Client: The target is an HPt domain-containing protein from Spirochaetota, possibly just one domain of it: MEHFDKIALIKRVKNNDSLLSKLIEIAKEDIPEDIKTLEIQFKNAEYSKMKETAHSIKGTGLNMSFDYLAEIALELEKINETEYNSIPELITSLKNEFALLLKEL

The starting design is a 71-residue minibinder: DEEELEEIRRTLRRFRRAAISLFFRVSDAEEEFEEEGGDEEILEFLEELIEILEDLIEVFHEFERAVEERA

Predicted complex (target, then binder):
Amino acid sequence: MEHFDKIALIKRVKNNDSLLSKLIEIAKEDIPEDIKTLEIQFKNAEYSKMKETAHSIKGTGLNMSFDYLAEIALELEKINETEYNSIPELITSLKNEFALLLKEL
Amino acid sequence: DEEELEEIRRTLRRFRRAAISLFFRVSDAEEEFEEEGGDEEILEFLEELIEILEDLIEVFHEFERAVEERA
Repeated sequence: MEHFDKIALIKRVKNNDSLLSKLIEIAKEDIPEDIKTLEIQFKNAEYSKMKETAHSIKGTGLNMSFDYLAEIALELEKINETEYNSIPELITSLKNEFALLLKEL
Repeated sequence: DEEELEEIRRTLRRFRRAAISLFFRVSDAEEEFEEEGGDEEILEFLEELIEILEDLIEVFHEFERAVEERA
């Protein structure tokens, strides 16, 4: 329930169930692809690109009212070099949050 | 060629993402304008724009998938 604000999203799509189903389908395609891309970029030490991918994940989360997902993505987007050791934990948090969202979608 | 198809796919994905973002911005703005008692003719225009954006999201997503199947 707290991982997905369904009431907020339904209101934002004007109670259009067909559009809601399409947007959820698209998010289910985009988010795992973006997380995979972000993880590869981290492993290749491509931190600038990693932050751009995090920005995209944040954008999807804000659009869909996936507030926890968006918060984790924001942390990755704004991370300082002195905190790069926490990136693996944040990536794991992204994967875990997406898995929880899938149960509610 | 496969490189050209992938560039087309990425472009379609960018357009689809932009259409989704614009849809939410217009939808939120329409709701706020309606709550403020906004002009009915402008609200009708915003509703038409929302419908166009819904169609664009569907079309770009379908084209993106069609390109992926050919790649």

What does the site look like?

Consultant: It is mostly helical. The binder's first helix lays I20, F23 and F24 across a largely hydrophobic patch that includes target L9, V13, L19, L23 and I26. On one side, binder R13, R16 and R17 face target D30, E33 and D34. On the other, binder D28, E30 and E31 pair with target R12, K14 and K11, respectively. The second helix covers target L19, K22, E25, I26 and E29.

All structures and outcomes here come from computation, not from an assay. Each variant is compared with the parent sequence, meaning the best design so far.

Client: What do E30K and I57L do?

Consultant: They bring a large predicted loss. Binder E30 gives up its salt bridge to target K14, and the new lysine may repel that residue. On the second helix, position 57 only shifts from grazing target I26 to grazing L19 and L23. Binder S27 and H61 also lose hydrogen bonds. The charge reversal is a plausible cause, but it is not isolated.

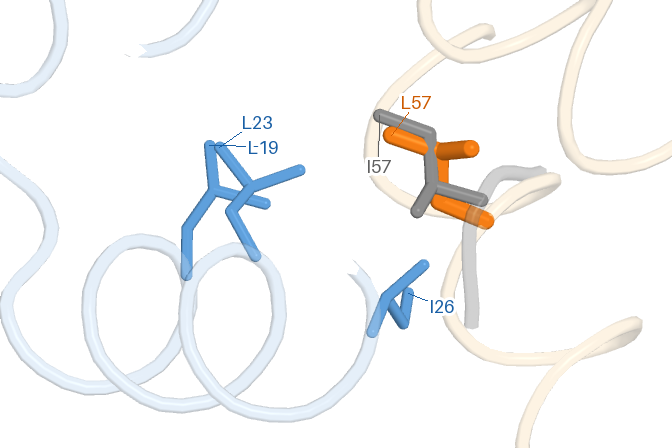
Binder I57L near target L19, L23 and I26, with the old side chain gray, the new one orange and target residues blue. Throughout, dashed lines are the polar contacts of just the one model drawn; the text follows the consensus of the predictions, so the two can differ.

Client: How about F23Q with F24D?

Consultant: That variant is predicted to bind far worse. In the parent sequence, F23 rests on target V13 and L19, while F24 nestles among L9, R12, V13, L23 and N63. The variant cannot be placed reliably, so its contacts are unknown, but polar groups are probably costly to bury here.

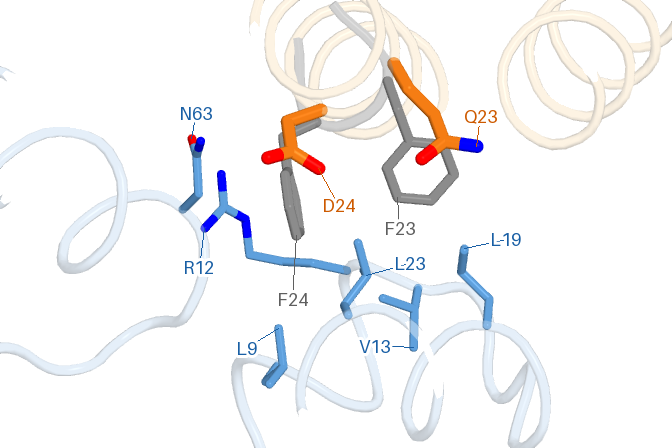
F23Q and F24D laid onto the parent's pose, with target L9, R12, V13, L19, L23 and N63.

Client: And R16M, F24S and D28E?

Consultant: The modelled interaction gets much weaker, with no dependable pose. Methionine cannot reproduce the salt bridge from binder R16 to target D30, serine lacks the bulk of F24, and glutamate lengthens the acid that pairs with target R12. Any of these could contribute.

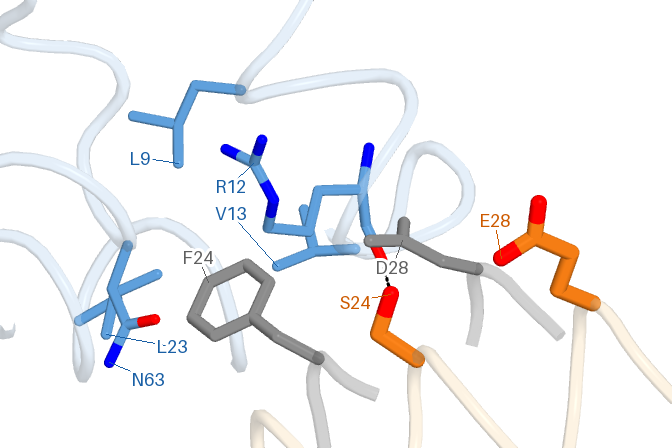
F24S and D28E with target L9, R12, V13, L23 and N63.

Client: What happens with F24I and E35D?

Consultant: They come out behind in the prediction. Binder I24 still meets target R12 and N63 but loses L9, V13 and L23, while position 35 loses only a glancing contact with target K11. This suggests that position 24 needs the ring's reach and shape as well as its hydrophobicity.

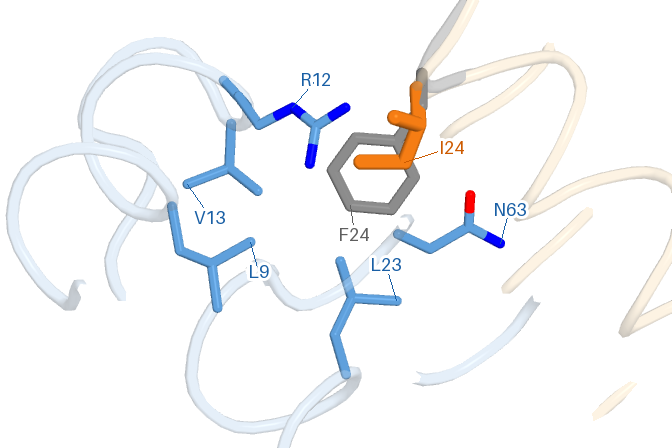
F24I among target L9, R12, V13, L23 and N63.

Client: What about S21I and D28Q?

Consultant: Predicted binding is about the same, so neither is kept. Either residue at binder position 21 just skims target N63. Q28 drops the salt bridge to target R12, and binder S27 loses its hydrogen bond there, while binder H61 and R65 settle against target E25. The bridge seems dispensable, though the new packing may compensate.

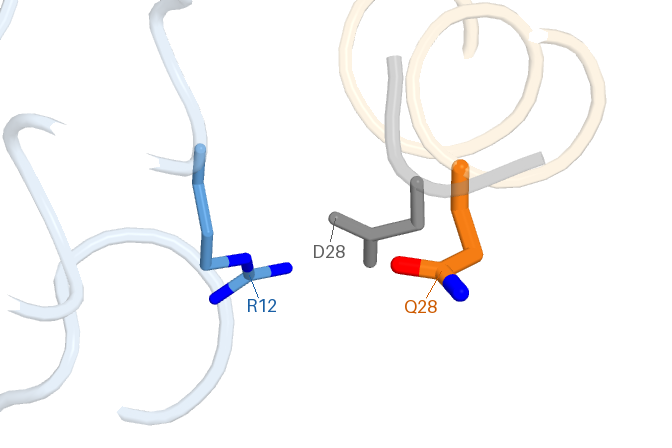
D28Q beside target R12.

Client: And R9Q with S27G?

Consultant: The prediction is essentially level. Binder R9 only brushes target E33, so there is little to lose. Glycine removes the hydrogen bond from S27 to the backbone of target R12, which therefore looks nonessential. Nearby, binder F24 slips off target V13, and binder R25 gains a hydrogen bond to target N63 while nearing the like-charged R12.

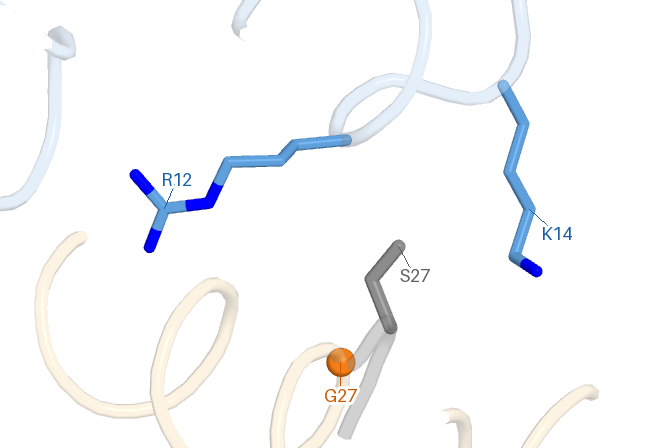
S27G near target R12 and K14.

Client: How do I20A, I50N and E54P fare?

Consultant: They are predicted to diminish binding. Binder I20 lies against target L23 and I26, whereas the small alanine hardly reaches L23 and N63. Position 50 stays at the fringe of target K14, and P54 still touches target L19, though proline may distort the second helix. Binder I57 gains contact with target L23, apparently too little to compensate.

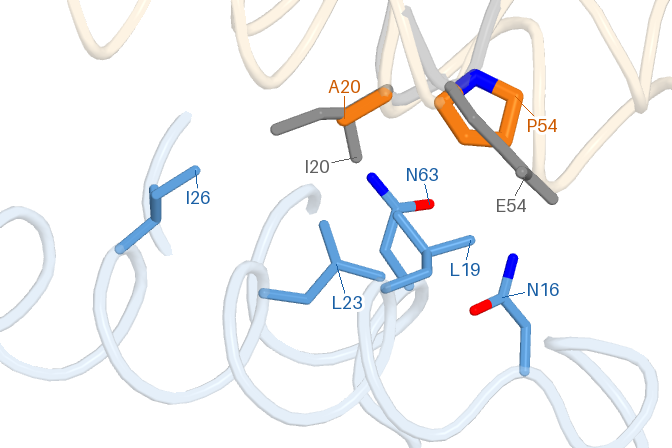
I20A and E54P with target N16, L19, L23, I26 and N63.

Client: What comes of I20L and E31Q?

Consultant: A large predicted loss. Leucine matches isoleucine in size but branches differently, and the snug contact with target L23 and I26 disappears. Binder Q31 trades a salt bridge with target K11 for a hydrogen bond to its backbone. Binder F24 and S27 also lose contacts, so shape, charge or both may be responsible.

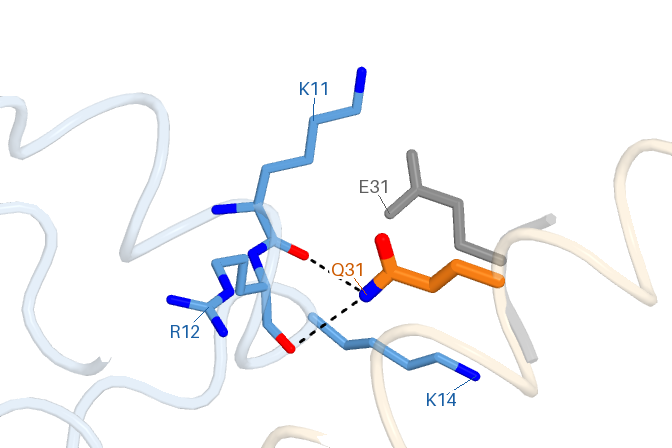
E31Q near target K11, R12 and K14.

Client: What about F24Y and D28W?

Consultant: The modelled interaction gets weaker. Binder Y24 stays against target R12 and N63 and hydrogen-bonds to the N63 backbone, but leaves L9, V13 and L23. Its hydroxyl may steer the ring away from that nonpolar surface. W28 loses the salt bridge to target R12 and finds no lasting replacement.

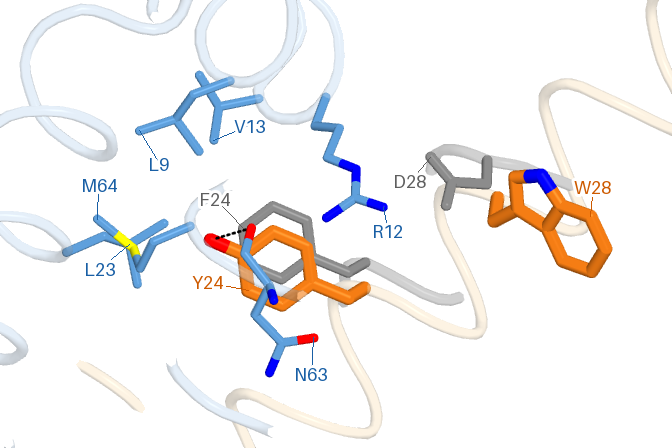
F24Y and D28W with target L9, R12, V13, L23, N63 and M64.

Client: And R13Q, R17P and E58D?

Consultant: This variant falls far behind in the prediction. Binder positions 13 and 17 lose all their salt bridges to the patch of target D30, E33 and D34, and proline may also kink the first helix. D58 keeps the bridge to target K22, although binder H61 shifts its contacts to target E25. The arginine replacements seem the likelier cause.

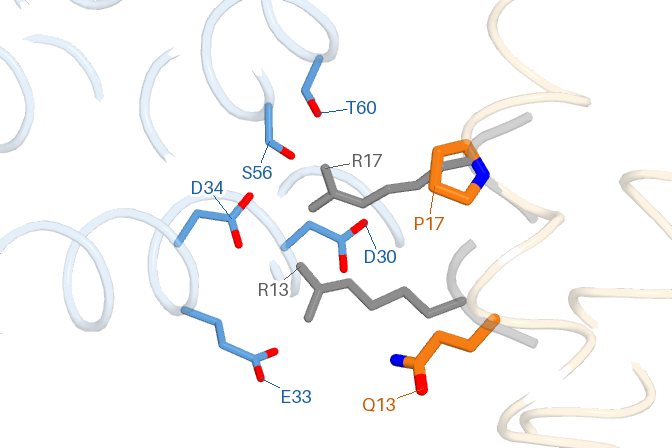
R13Q and R17P with target D30, E33, D34, S56 and T60.

Client: What do E31Q, I57E and E58N do?

Consultant: They are predicted to diminish binding sharply. The binder loses the acids that pair with target K11 and K22, and gains a charge at position 57, near the hydrophobic target I26. Both changes could be unfavorable, but there is no trustworthy pose to show the new contacts.

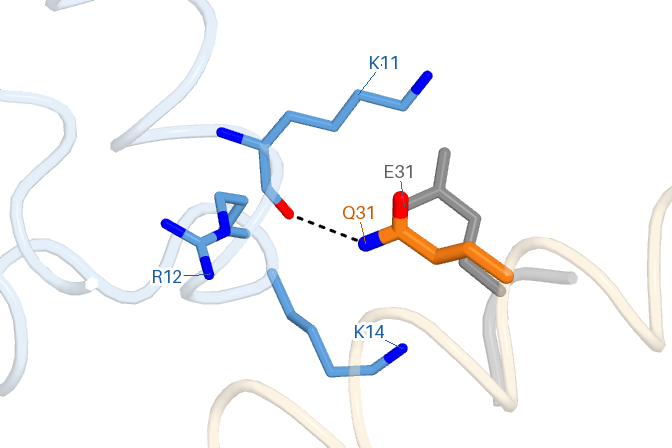
E31Q alongside target K11, R12 and K14.

Client: How about R13K with F24Q?

Consultant: The pair is predicted to bind much worse. Binder K13 keeps salt bridges to target E33 and D34, though not D30. Q24 holds only target N63, abandoning L9, R12, V13 and L23. That fits the other variants at position 24, none of which shows a substitute covering the hydrophobic patch.

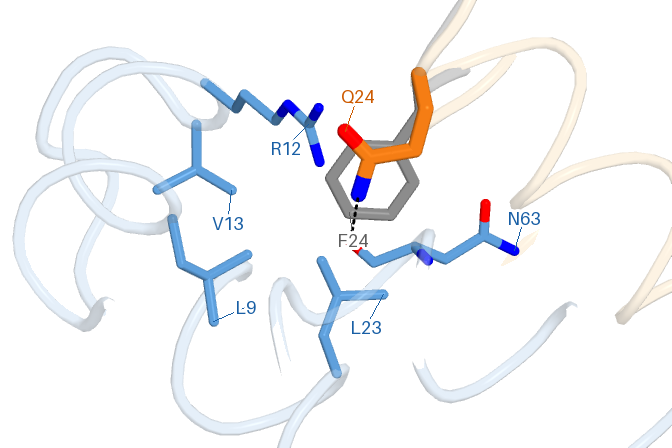
F24Q with target L9, R12, V13, L23 and N63.

Client: And R9E with E54N?

Consultant: The modelled interaction hardly changes. Binder E9 has no stable partner, and N54 leans on target L19 as the glutamate does, so position 54 appears not to need a charge. Binder R13 also loses its bridges to target D30 and D34, with no evident net cost.

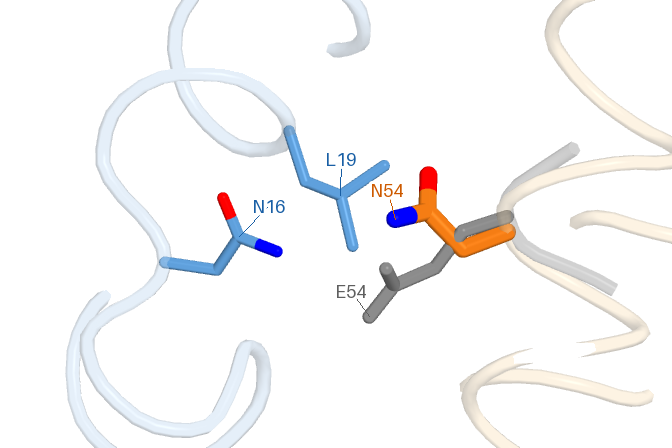
E54N near target N16 and L19.

Client: What happens with F23L and I57N?

Consultant: The predicted loss is large, and the binder's placement becomes uncertain. Leucine offers less surface than the ring that covers target V13 and L19, and asparagine puts a polar group near target I26. Both may erode the hydrophobic face that the two helices share.

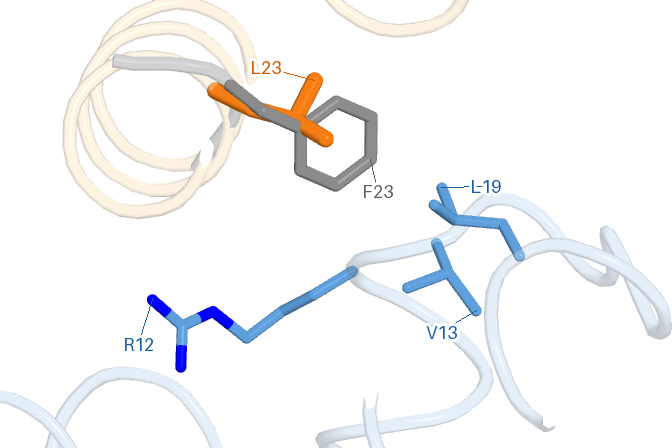
F23L with target R12, V13 and L19.

Client: What about E30H, I50L and L56A?

Consultant: They bring a predicted gain, and this variant replaces the starting design as the parent sequence. Binder H30 hydrogen-bonds to target K14 in place of the salt bridge, and L50 presses against that loop lysine, which I50 only grazes. Engaging K14 from both helices may help, since lysine offers a long nonpolar stem as well as a charged tip. Position 56 has no persistent target contact before or after, and no single mutation can be credited.

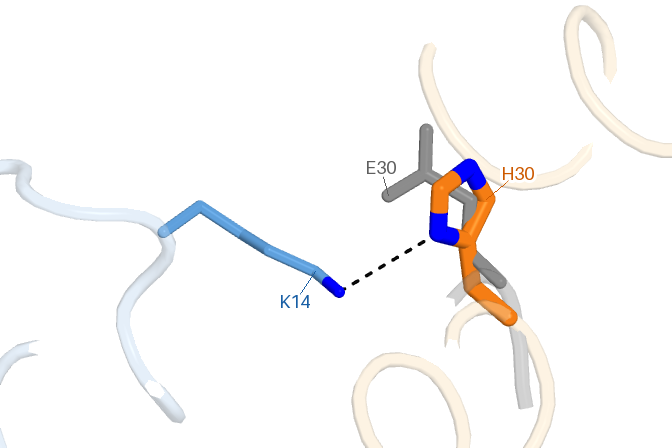
E30H beside target K14.

Client: How do R16Y and E54A fare?

Consultant: They are predicted to boost binding, and both join the parent sequence. Binder Y16 keeps the contact with target I26 and replaces the salt bridge to D30 with packing and a hydrogen bond. A ring tipped with a hydroxyl plausibly suits this border between nonpolar and acidic surface. A54 gives up a hydrogen bond that E54 makes to target N16 in the parent, but stays on L19, now joined by binder I57. Alanine also favors helices, so either mutation could contribute.

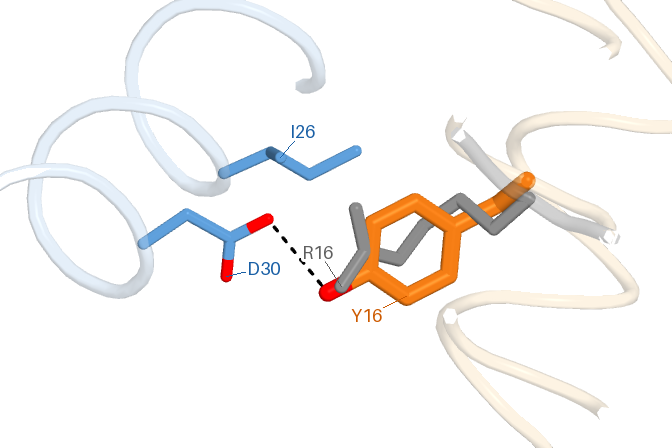
R16Y with target I26 and D30.

Client: And E36A with R65K?

Consultant: Predicted binding holds about steady, so the parent sequence stays. Binder position 36 has no regular target partner either way, and K65 preserves the salt bridge to target E29, suggesting that either positive residue serves.

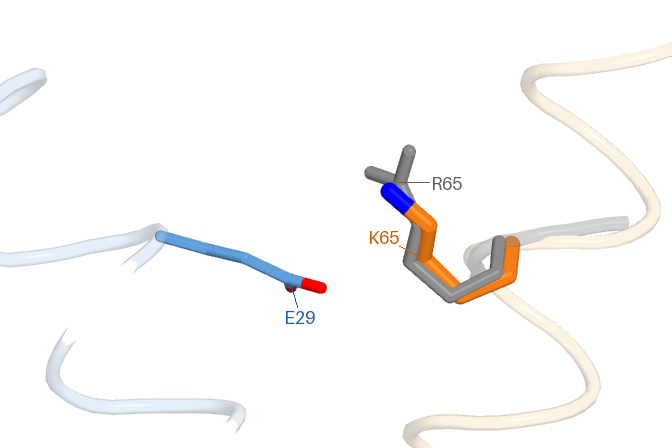
R65K beside target E29.

Client: Which design comes out best overall?

Consultant: The one carrying R16Y, E30H, I50L, E54A and L56A, which has a confidently modelled interface and is predicted to bind better than the start: DEEELEEIRRTLRRFYRAAISLFFRVSDAHEEFEEEGGDEEILEFLEELLEILADAIEVFHEFERAVEERA

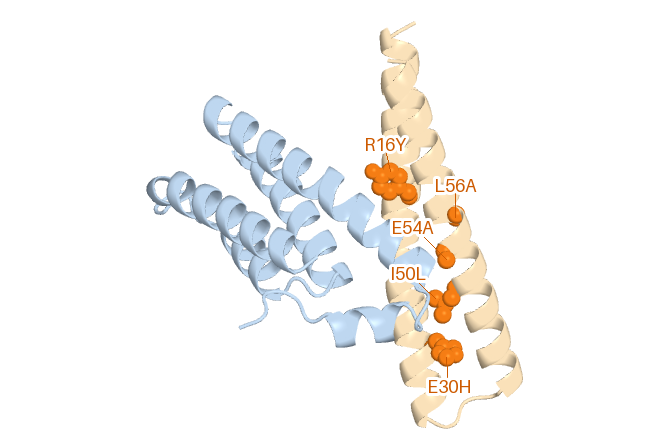
The whole final complex, with the target pale blue, the binder pale orange and side chains that differ from the start as orange spheres.

Client: So what does this target want from a binder?

Consultant: The mutations come in groups, so the lessons for single positions are inferences. The predictions favor a closely fitted hydrophobic center, with binder I20, F23 and F24 over target L9, V13, L19, L23 and I26. Around it, they favor positive residues at binder 13 and 17 for the acidic patch, and an acid at 31 for target K11. They also favor tyrosine at 16 together with a small residue at 54, and a hydrogen-bonding histidine at 30 together with leucine at 50 against target K14. Binder positions 9, 21, 27, 28 and 36 look more tolerant, and 65 accepts lysine or arginine.

The predictions argue against shrinking, reshaping or adding polarity to the central side chains, even by swaps as mild as I20L or F24Y. They also disfavor variants with a lysine facing target K14, a polar residue at binder 57, or proline within either helix.